The binder covered a largely helical, basic surface near the N-terminus of the HTH-type transcriptional regulator Xre from Streptococcaceae, where lysines and arginines flank a phenylalanine and a short loop.

Target sequence: MVTSKIFFKRLRKLRFRYGLTQNELAEIIGIKRNTYSDWENGKTEPSFENLIKLADLFEVSLDCLLGRE

Starting 93-residue minibinder: SEAEAAEASGGPLTDAQIIARIDGILADGNDLYDSPALTRLMTSMVRAKDRAAAEEIYQRASEIIRSQYSAADRERLQRALDDNADIWRNLDQ

In silico complex, binder last:
């Protein structure tokens, strides 16, 4: 399985939990909204650097973000 | 606002609050991922105390859309809701 279907749905759930639009979240972490949208739709995966930014933003561990906890 | 705080706490939404969010989705335009009103409605579902509470908000919103909005608006609104409902309806499977 190249991309975890749990990951991109978990990502969207976390974004909604924080009350952010895709554009707002993309602006916070410094990427294009379309790049972020591709992550939520499972078209691409974030780099390691961007995974860290997401984990820091959502105040969760990488294991939590990736669905390992 | 007090309505936003109640939604953030995961408390039950009133029909009036749901209607306000739906009206806001129409006002926010066609880009669902940039709609603050849609985001707030989904936030209420995600922050609900359990899946049954989230499902109830979804069902109430669907009924309000069906009963109180024009046929043209109803299709767009229901699609917006359904496209995002998978984040809580399927994630626990």
């Amino acid at each position: 399985m190249v991309t975890s279907k749990i990951f991109f749905k978990r990502l969207r759930k976390l974004r909604f939990r924080y009350g952010l639009t895709q554009n707002e979240l993309a602006e916070i972490i410094g990427i294009k909204r379309n790049t972020y949208s591709d992550w939520e739709n499972g078209k691409t995966e974030p780099s390691f650097e961007n995974l860290i930014k997401l984990a820091d933003l959502f105040e969760v561990s990488l294991d939590c973000l990736l669905g390992r906890e | 606002s007090e309505a936003e705080a109640a939604e953030a706490s995961g408390g039950p939404l009133t029909d009036a609050q749901i209607i306000a969010r739906i009206d806001g989705i129409l006002a926010d335009g066609n880009d669902l991922y940039d709609s603050p009103a849609l985001t707030r409605l989904m936030t209420s579902m995600v922050r609900a105390k359990d899946r049954a509470a989230a499902e109830e908000i979804y069902q109430r919103a669907s009924e309000i859309i069906r009963s109180q909005y024009s046929a043209a608006d109803r299709e767009r609104l229901q699609r917006a809701l359904d496209d995002n409902a998978d984040i809580w309806r399927n994630l626990d499977q």

All structures and outcomes described here were computed, and none was confirmed by experiment.

In the starting model, binder residues T39, M42, T43, V46, N84 and I87 gathered around target F16, while L91 lay against target K13. A binder loop carrying D31, Y33 and D34 met target R12, Q22, N23 and R33. Each candidate was made from and compared with the reference, the best design up to that point.

Candidate 1, bearing D34S, T43R and I87W, was predicted to engage the target far less tightly than the reference. D34 had formed a salt bridge with target R33 and a hydrogen bond to the N23 backbone, while T43 and I87 had both rested on target F16. No reliable binding geometry emerged. Removing an acid and adding a base may have suited this positive surface poorly, although the bulky tryptophan could also have contributed.

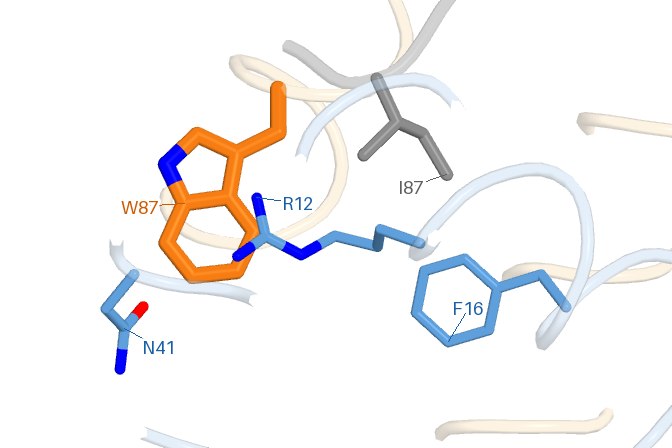
I87W is shown with target R12, F16 and N41, with the old side chain in gray, the new one in orange and target residues in blue. Here and below, any dashes link polar atoms that lie close in one sampled model; the text counts only contacts that most of the models share.

For candidate 2, the replacements D34P, R47V and L91M were predicted to weaken binding greatly. In the reference, R47 in helix 3 hydrogen-bonded to the backbone of target R17, and L91 touched target K13. The model could not place this candidate with confidence. Valine has no side-chain hydrogen-bond donor, and proline both removes the charge at position 34 and restricts the loop, so several causes were plausible.

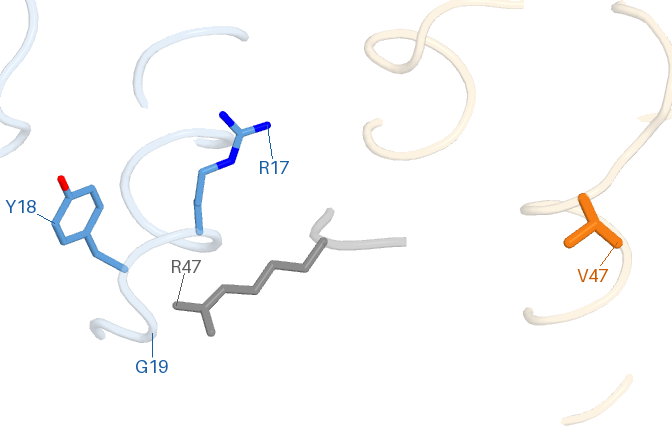
R47V is superposed on the reference pose beside target R17, Y18 and G19.

Candidate 3 combined V46R and L91Q, which amounted to a large downgrade in predicted binding. V46 had nestled among target K13, F16 and R17, with L91 also against K13, and the new arrangement was uncertain. Lysine and arginine have nonpolar stems that can pack against aliphatic side chains. Both replacements probably compromised such packing, and arginine may also have been repelled.

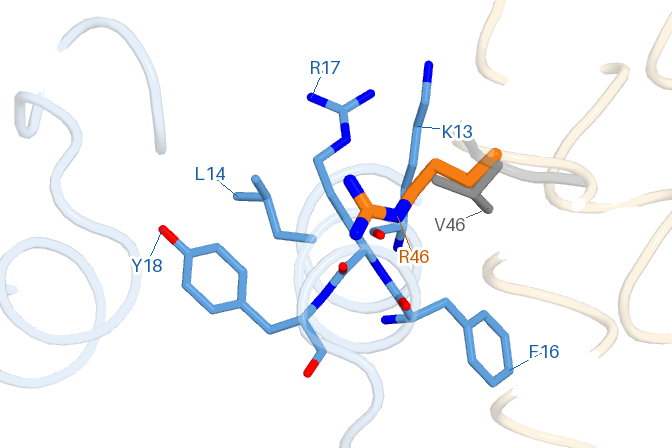
V46R is overlaid on the reference pose among target K13, L14, F16, R17 and Y18.

With T43Y and L91W in candidate 4, the modelled complex weakened. T43 had hydrogen-bonded to the backbone of target F16 as well as packing against that residue, and L91 had met target K13. Neither aromatic replacement could be assigned dependable contacts. The rings may have fitted poorly where smaller side chains had sat.

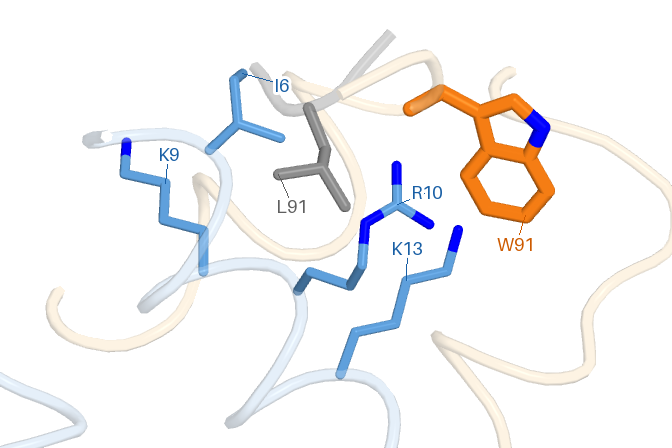
L91W is placed on the reference pose near target I6, K9, R10 and K13.

Candidate 5, carrying T39A, D86N and L91Y, was expected to hold the target much more loosely than the reference, and its position was unresolved. T39 in helix 3 had covered target F16, G19 and L20, whereas D86 in helix 5 had only grazed target K9. Alanine offers less packing surface and asparagine lacks the acid's attraction to lysine, but neither effect could be separated from the change at L91.

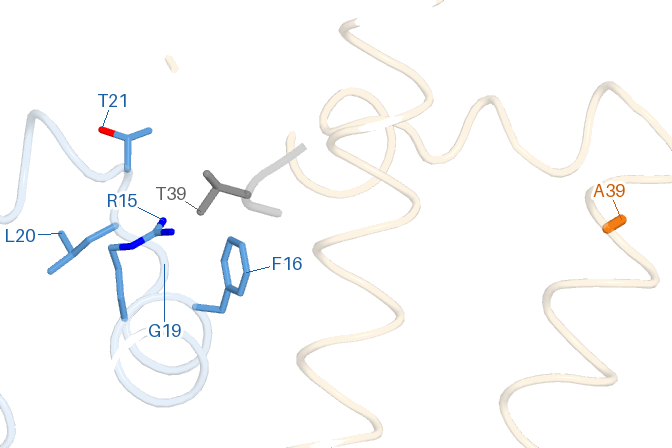
T39A is superposed on the reference pose with target R15, F16, G19, L20 and T21.

In candidate 6, Y33Q, R47Q and I87K were computed to weaken binding. Y33 had lain against target R12 and Q22 and shared a backbone hydrogen bond with Q22. I87 had packed against target R12 and F16, and R47 had reached the target R17 backbone. No well-defined complex resulted. Glutamine could in principle keep the backbone bond, so the lost ring or the new lysine near target R12 seemed likelier causes.

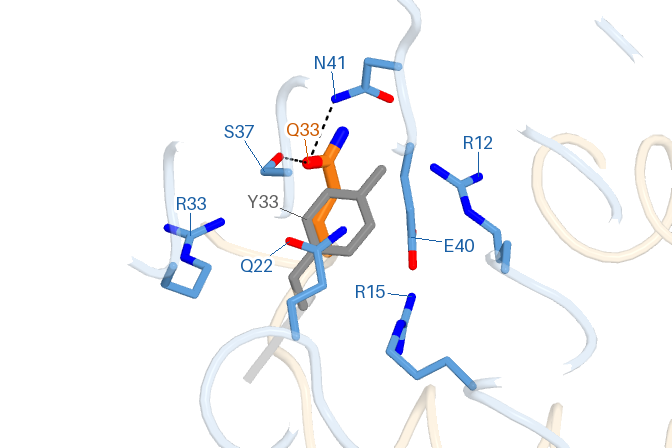
Y33Q is shown with nearby target residues, including R12, R15, Q22 and R33.

Candidate 7 paired A6E with V46H, a step down in predicted binding that left its placement uncertain. A6 in helix 1 had made no lasting contact with the target, so V46 was the more likely source of the loss. Histidine, like the arginine tried earlier, is larger and more polar than valine and may have fitted poorly among target K13, F16 and R17.

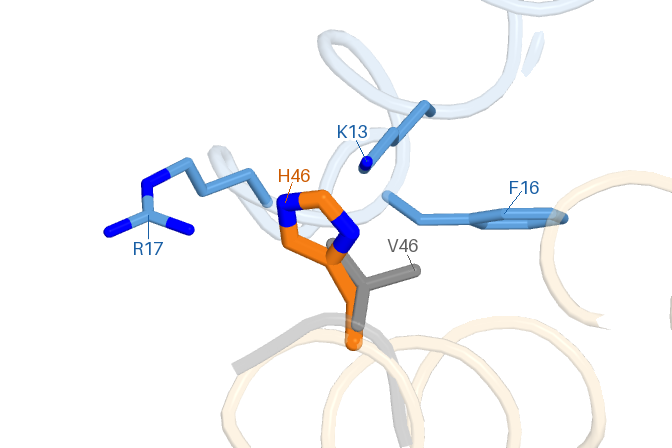
V46H is shown beside target K13, F16 and R17.

When D34K and N90S were introduced in candidate 8, the modelled complex weakened sharply and had no dependable geometry. N90 had merely brushed target K9, whereas D34 had engaged both target R33 and the N23 backbone. Lysine could reproduce neither interaction, making position 34 the more probable cause.

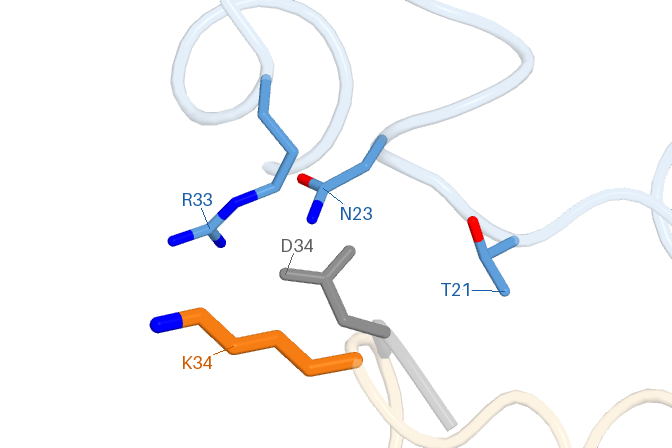
D34K is shown with target T21, N23 and R33.

Candidate 9, bearing D34K and L91A, was predicted to bind far less tightly than the reference and could not be positioned reliably. The charge reversal again removed a salt-bridge partner for target R33, while alanine offered little of the surface that leucine had presented to target K13. Two large losses sharing D34K pointed toward that replacement without isolating it.

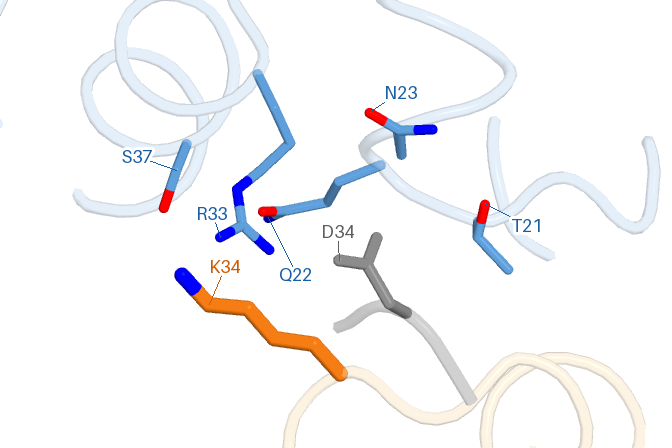
D34K is overlaid on the reference pose near target T21, Q22, N23, R33 and S37.

For candidate 10, M45I and N90F were predicted to strengthen binding. Position 45 in helix 3 had no steady target contact before or after, and F90 gave up the marginal contact of N90 with target K9. Elsewhere, Y33 gained a hydrogen bond to target N41, and T39 lost its packing against target F16. These contacts did not clearly explain the gain, which may have been indirect. Both replacements were carried into the new reference.

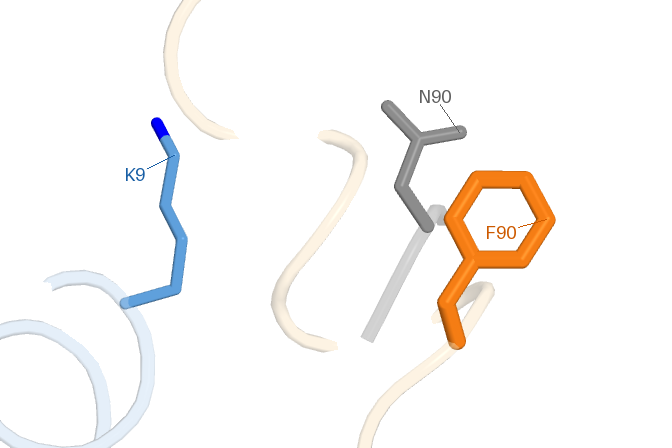
N90F is shown with target K9.

Candidate 11 combined D34Y and N84D, a severe setback for predicted binding. In this reference, N84 hydrogen-bonded to target R12 and rested on F16. The candidate yielded no trustworthy arrangement. Aspartate might pair with arginine but could be costly to bury beside a phenylalanine, while tyrosine at position 34 could not form the salt bridge to target R33.

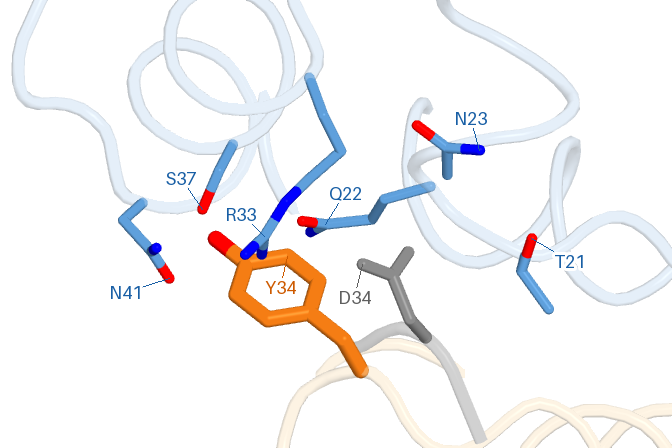
D34Y is superposed on the reference pose near target residues including Q22, N23 and R33.

With D34E and R47F in candidate 12, the computed complex weakened markedly, and its contacts could not be established. Glutamate preserved the negative charge, but its extra length may have prevented simultaneous bonding to target R33 and the N23 backbone. Alternatively, the loss may have come from phenylalanine, whose side chain cannot replace the hydrogen bond from R47 to the target R17 backbone.

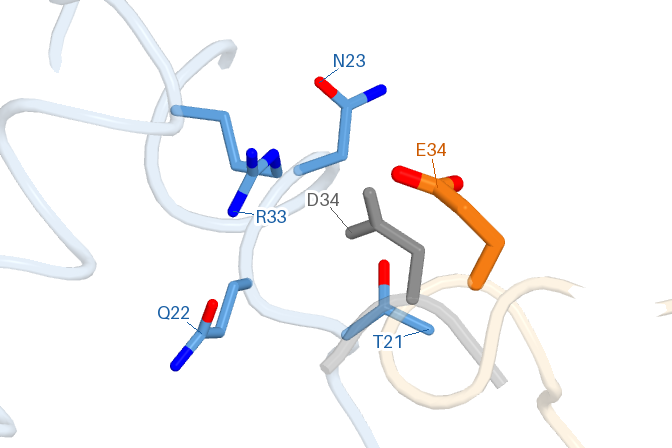
D34E is shown with target T21, Q22, N23 and R33.

Candidate 13, carrying T14S and L38F, was predicted to engage the target more tightly than the reference. Position 14, in a loop, remained without a steady contact. L38 in helix 3 had also lacked one, but F38 packed against target F16. Meanwhile, Y33 lost its bond to target N41, and N84 no longer rested on target F16. The new aromatic contact was the most plausible source of the gain, although it was not tested alone. This candidate became the reference.

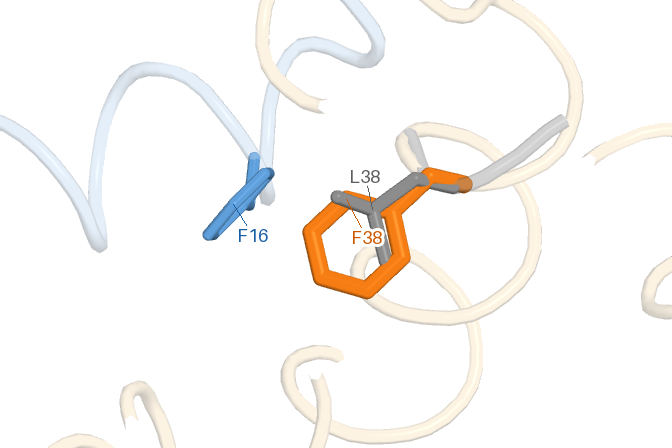
L38F is shown with target F16.

In candidate 14, T43K and A52G were predicted to leave binding essentially unchanged. The hydrogen bond from T43 to the target F16 backbone gave way to glancing contacts between K43 and target F16, R17 and G19, while position 52 had no steady contact. N84 regained its packing on target F16, but L91 lost a backbone hydrogen bond to target K13, and R47 came near the like-charged target R17. These changes may have offset one another, and the reference was retained.

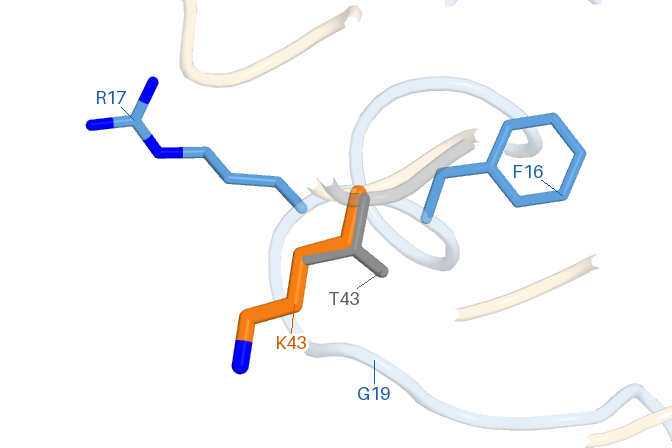
T43K is shown beside target F16, R17 and G19.

Candidate 15 paired D31K with D86Y, a major downgrade in expected binding that left no credible pose. In the reference, D31 formed a salt bridge with target R33, and D86 both packed against and formed a salt bridge with target K9. Reversing one charge and removing the other probably cost attraction at two separate parts of the site.

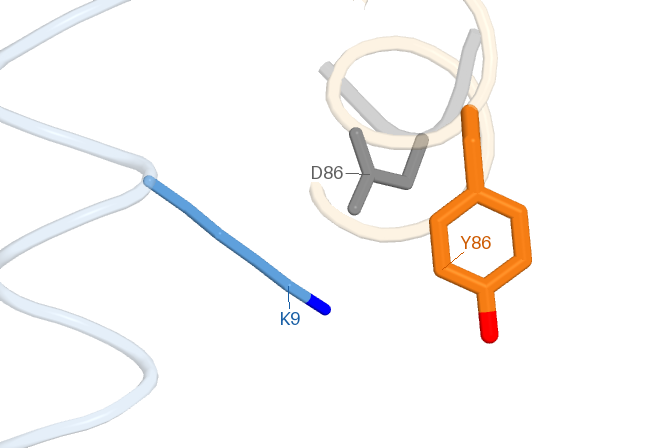
D86Y is shown with target K9.

With T43K, A71G and D73E in candidate 16, the modelled complex strengthened. K43 again exchanged the threonine's hydrogen bond for light contact with target F16, R17 and G19. N84 recovered its packing on target F16, and L91 lost its backbone bond to target K13. Neither position 71, in a loop, nor position 73, in helix 5, contacted the target steadily. The contacts did not account for the gain, and the neutral result of candidate 14 argued against crediting T43K alone. All three replacements were kept.

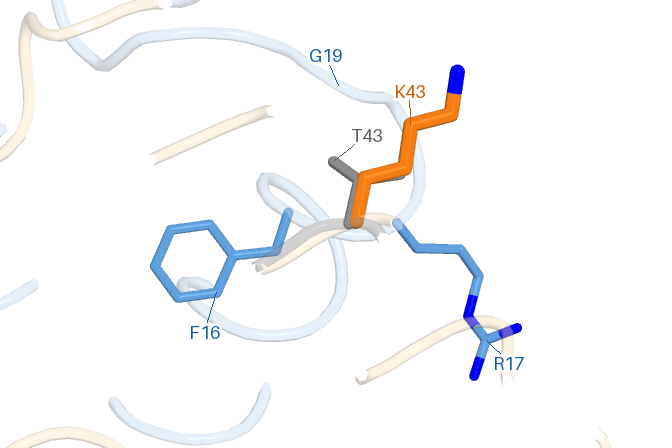
T43K is shown with target F16, R17 and G19.

Candidate 16 was the best design overall, carrying T14S, L38F, T43K, M45I, A71G, D73E and N90F. Its interface was modelled with confidence, and it was predicted to bind far better than the starting design.

Final sequence: SEAEAAEASGGPLSDAQIIARIDGILADGNDLYDSPAFTRLMKSIVRAKDRAAAEEIYQRASEIIRSQYSGAERERLQRALDDNADIWRFLDQ

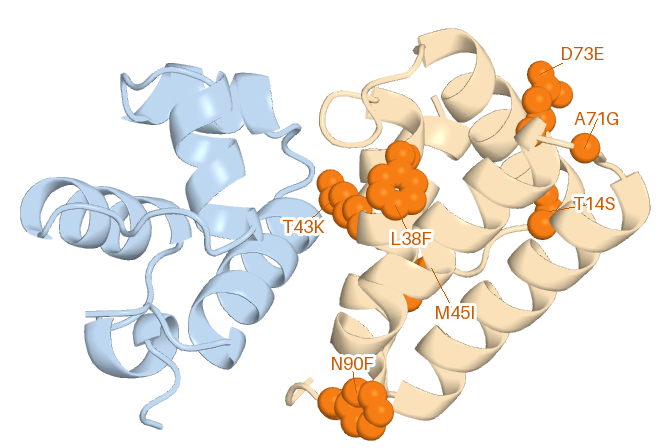
The final complex is shown with the target in pale blue, the binder in pale orange and side chains that differ from the start as orange spheres.

The predictions favored a binder that enclosed target F16 in mostly nonpolar side chains, here Y33, F38, M42, V46 and I87, with N84 adding packing and a hydrogen bond to target R12. Aliphatic residues at 46, 87 and 91 suited the stems of the neighbouring target lysines and arginines, while P36 and T39 covered the target loop from G19 to T21. Aspartates at 31 and 34 paired with target R33, and another at 86 paired with target K9. Tyrosine at 33 both packed against and hydrogen-bonded to target R12 and Q22.

Because replacements were always tested in groups, individual preferences remained inferences. The predictions argued against removing or reversing those acidic charges, putting larger polar residues at 46, or exchanging I87 or L91. Every candidate that altered D34, even to glutamate, fared much worse, and those that altered R47 also lost ground, although R47 made no steady contact in the final model. Position 43 tolerated lysine. Overall, the modelled target favored close nonpolar packing around F16, flanked by well-placed aspartates.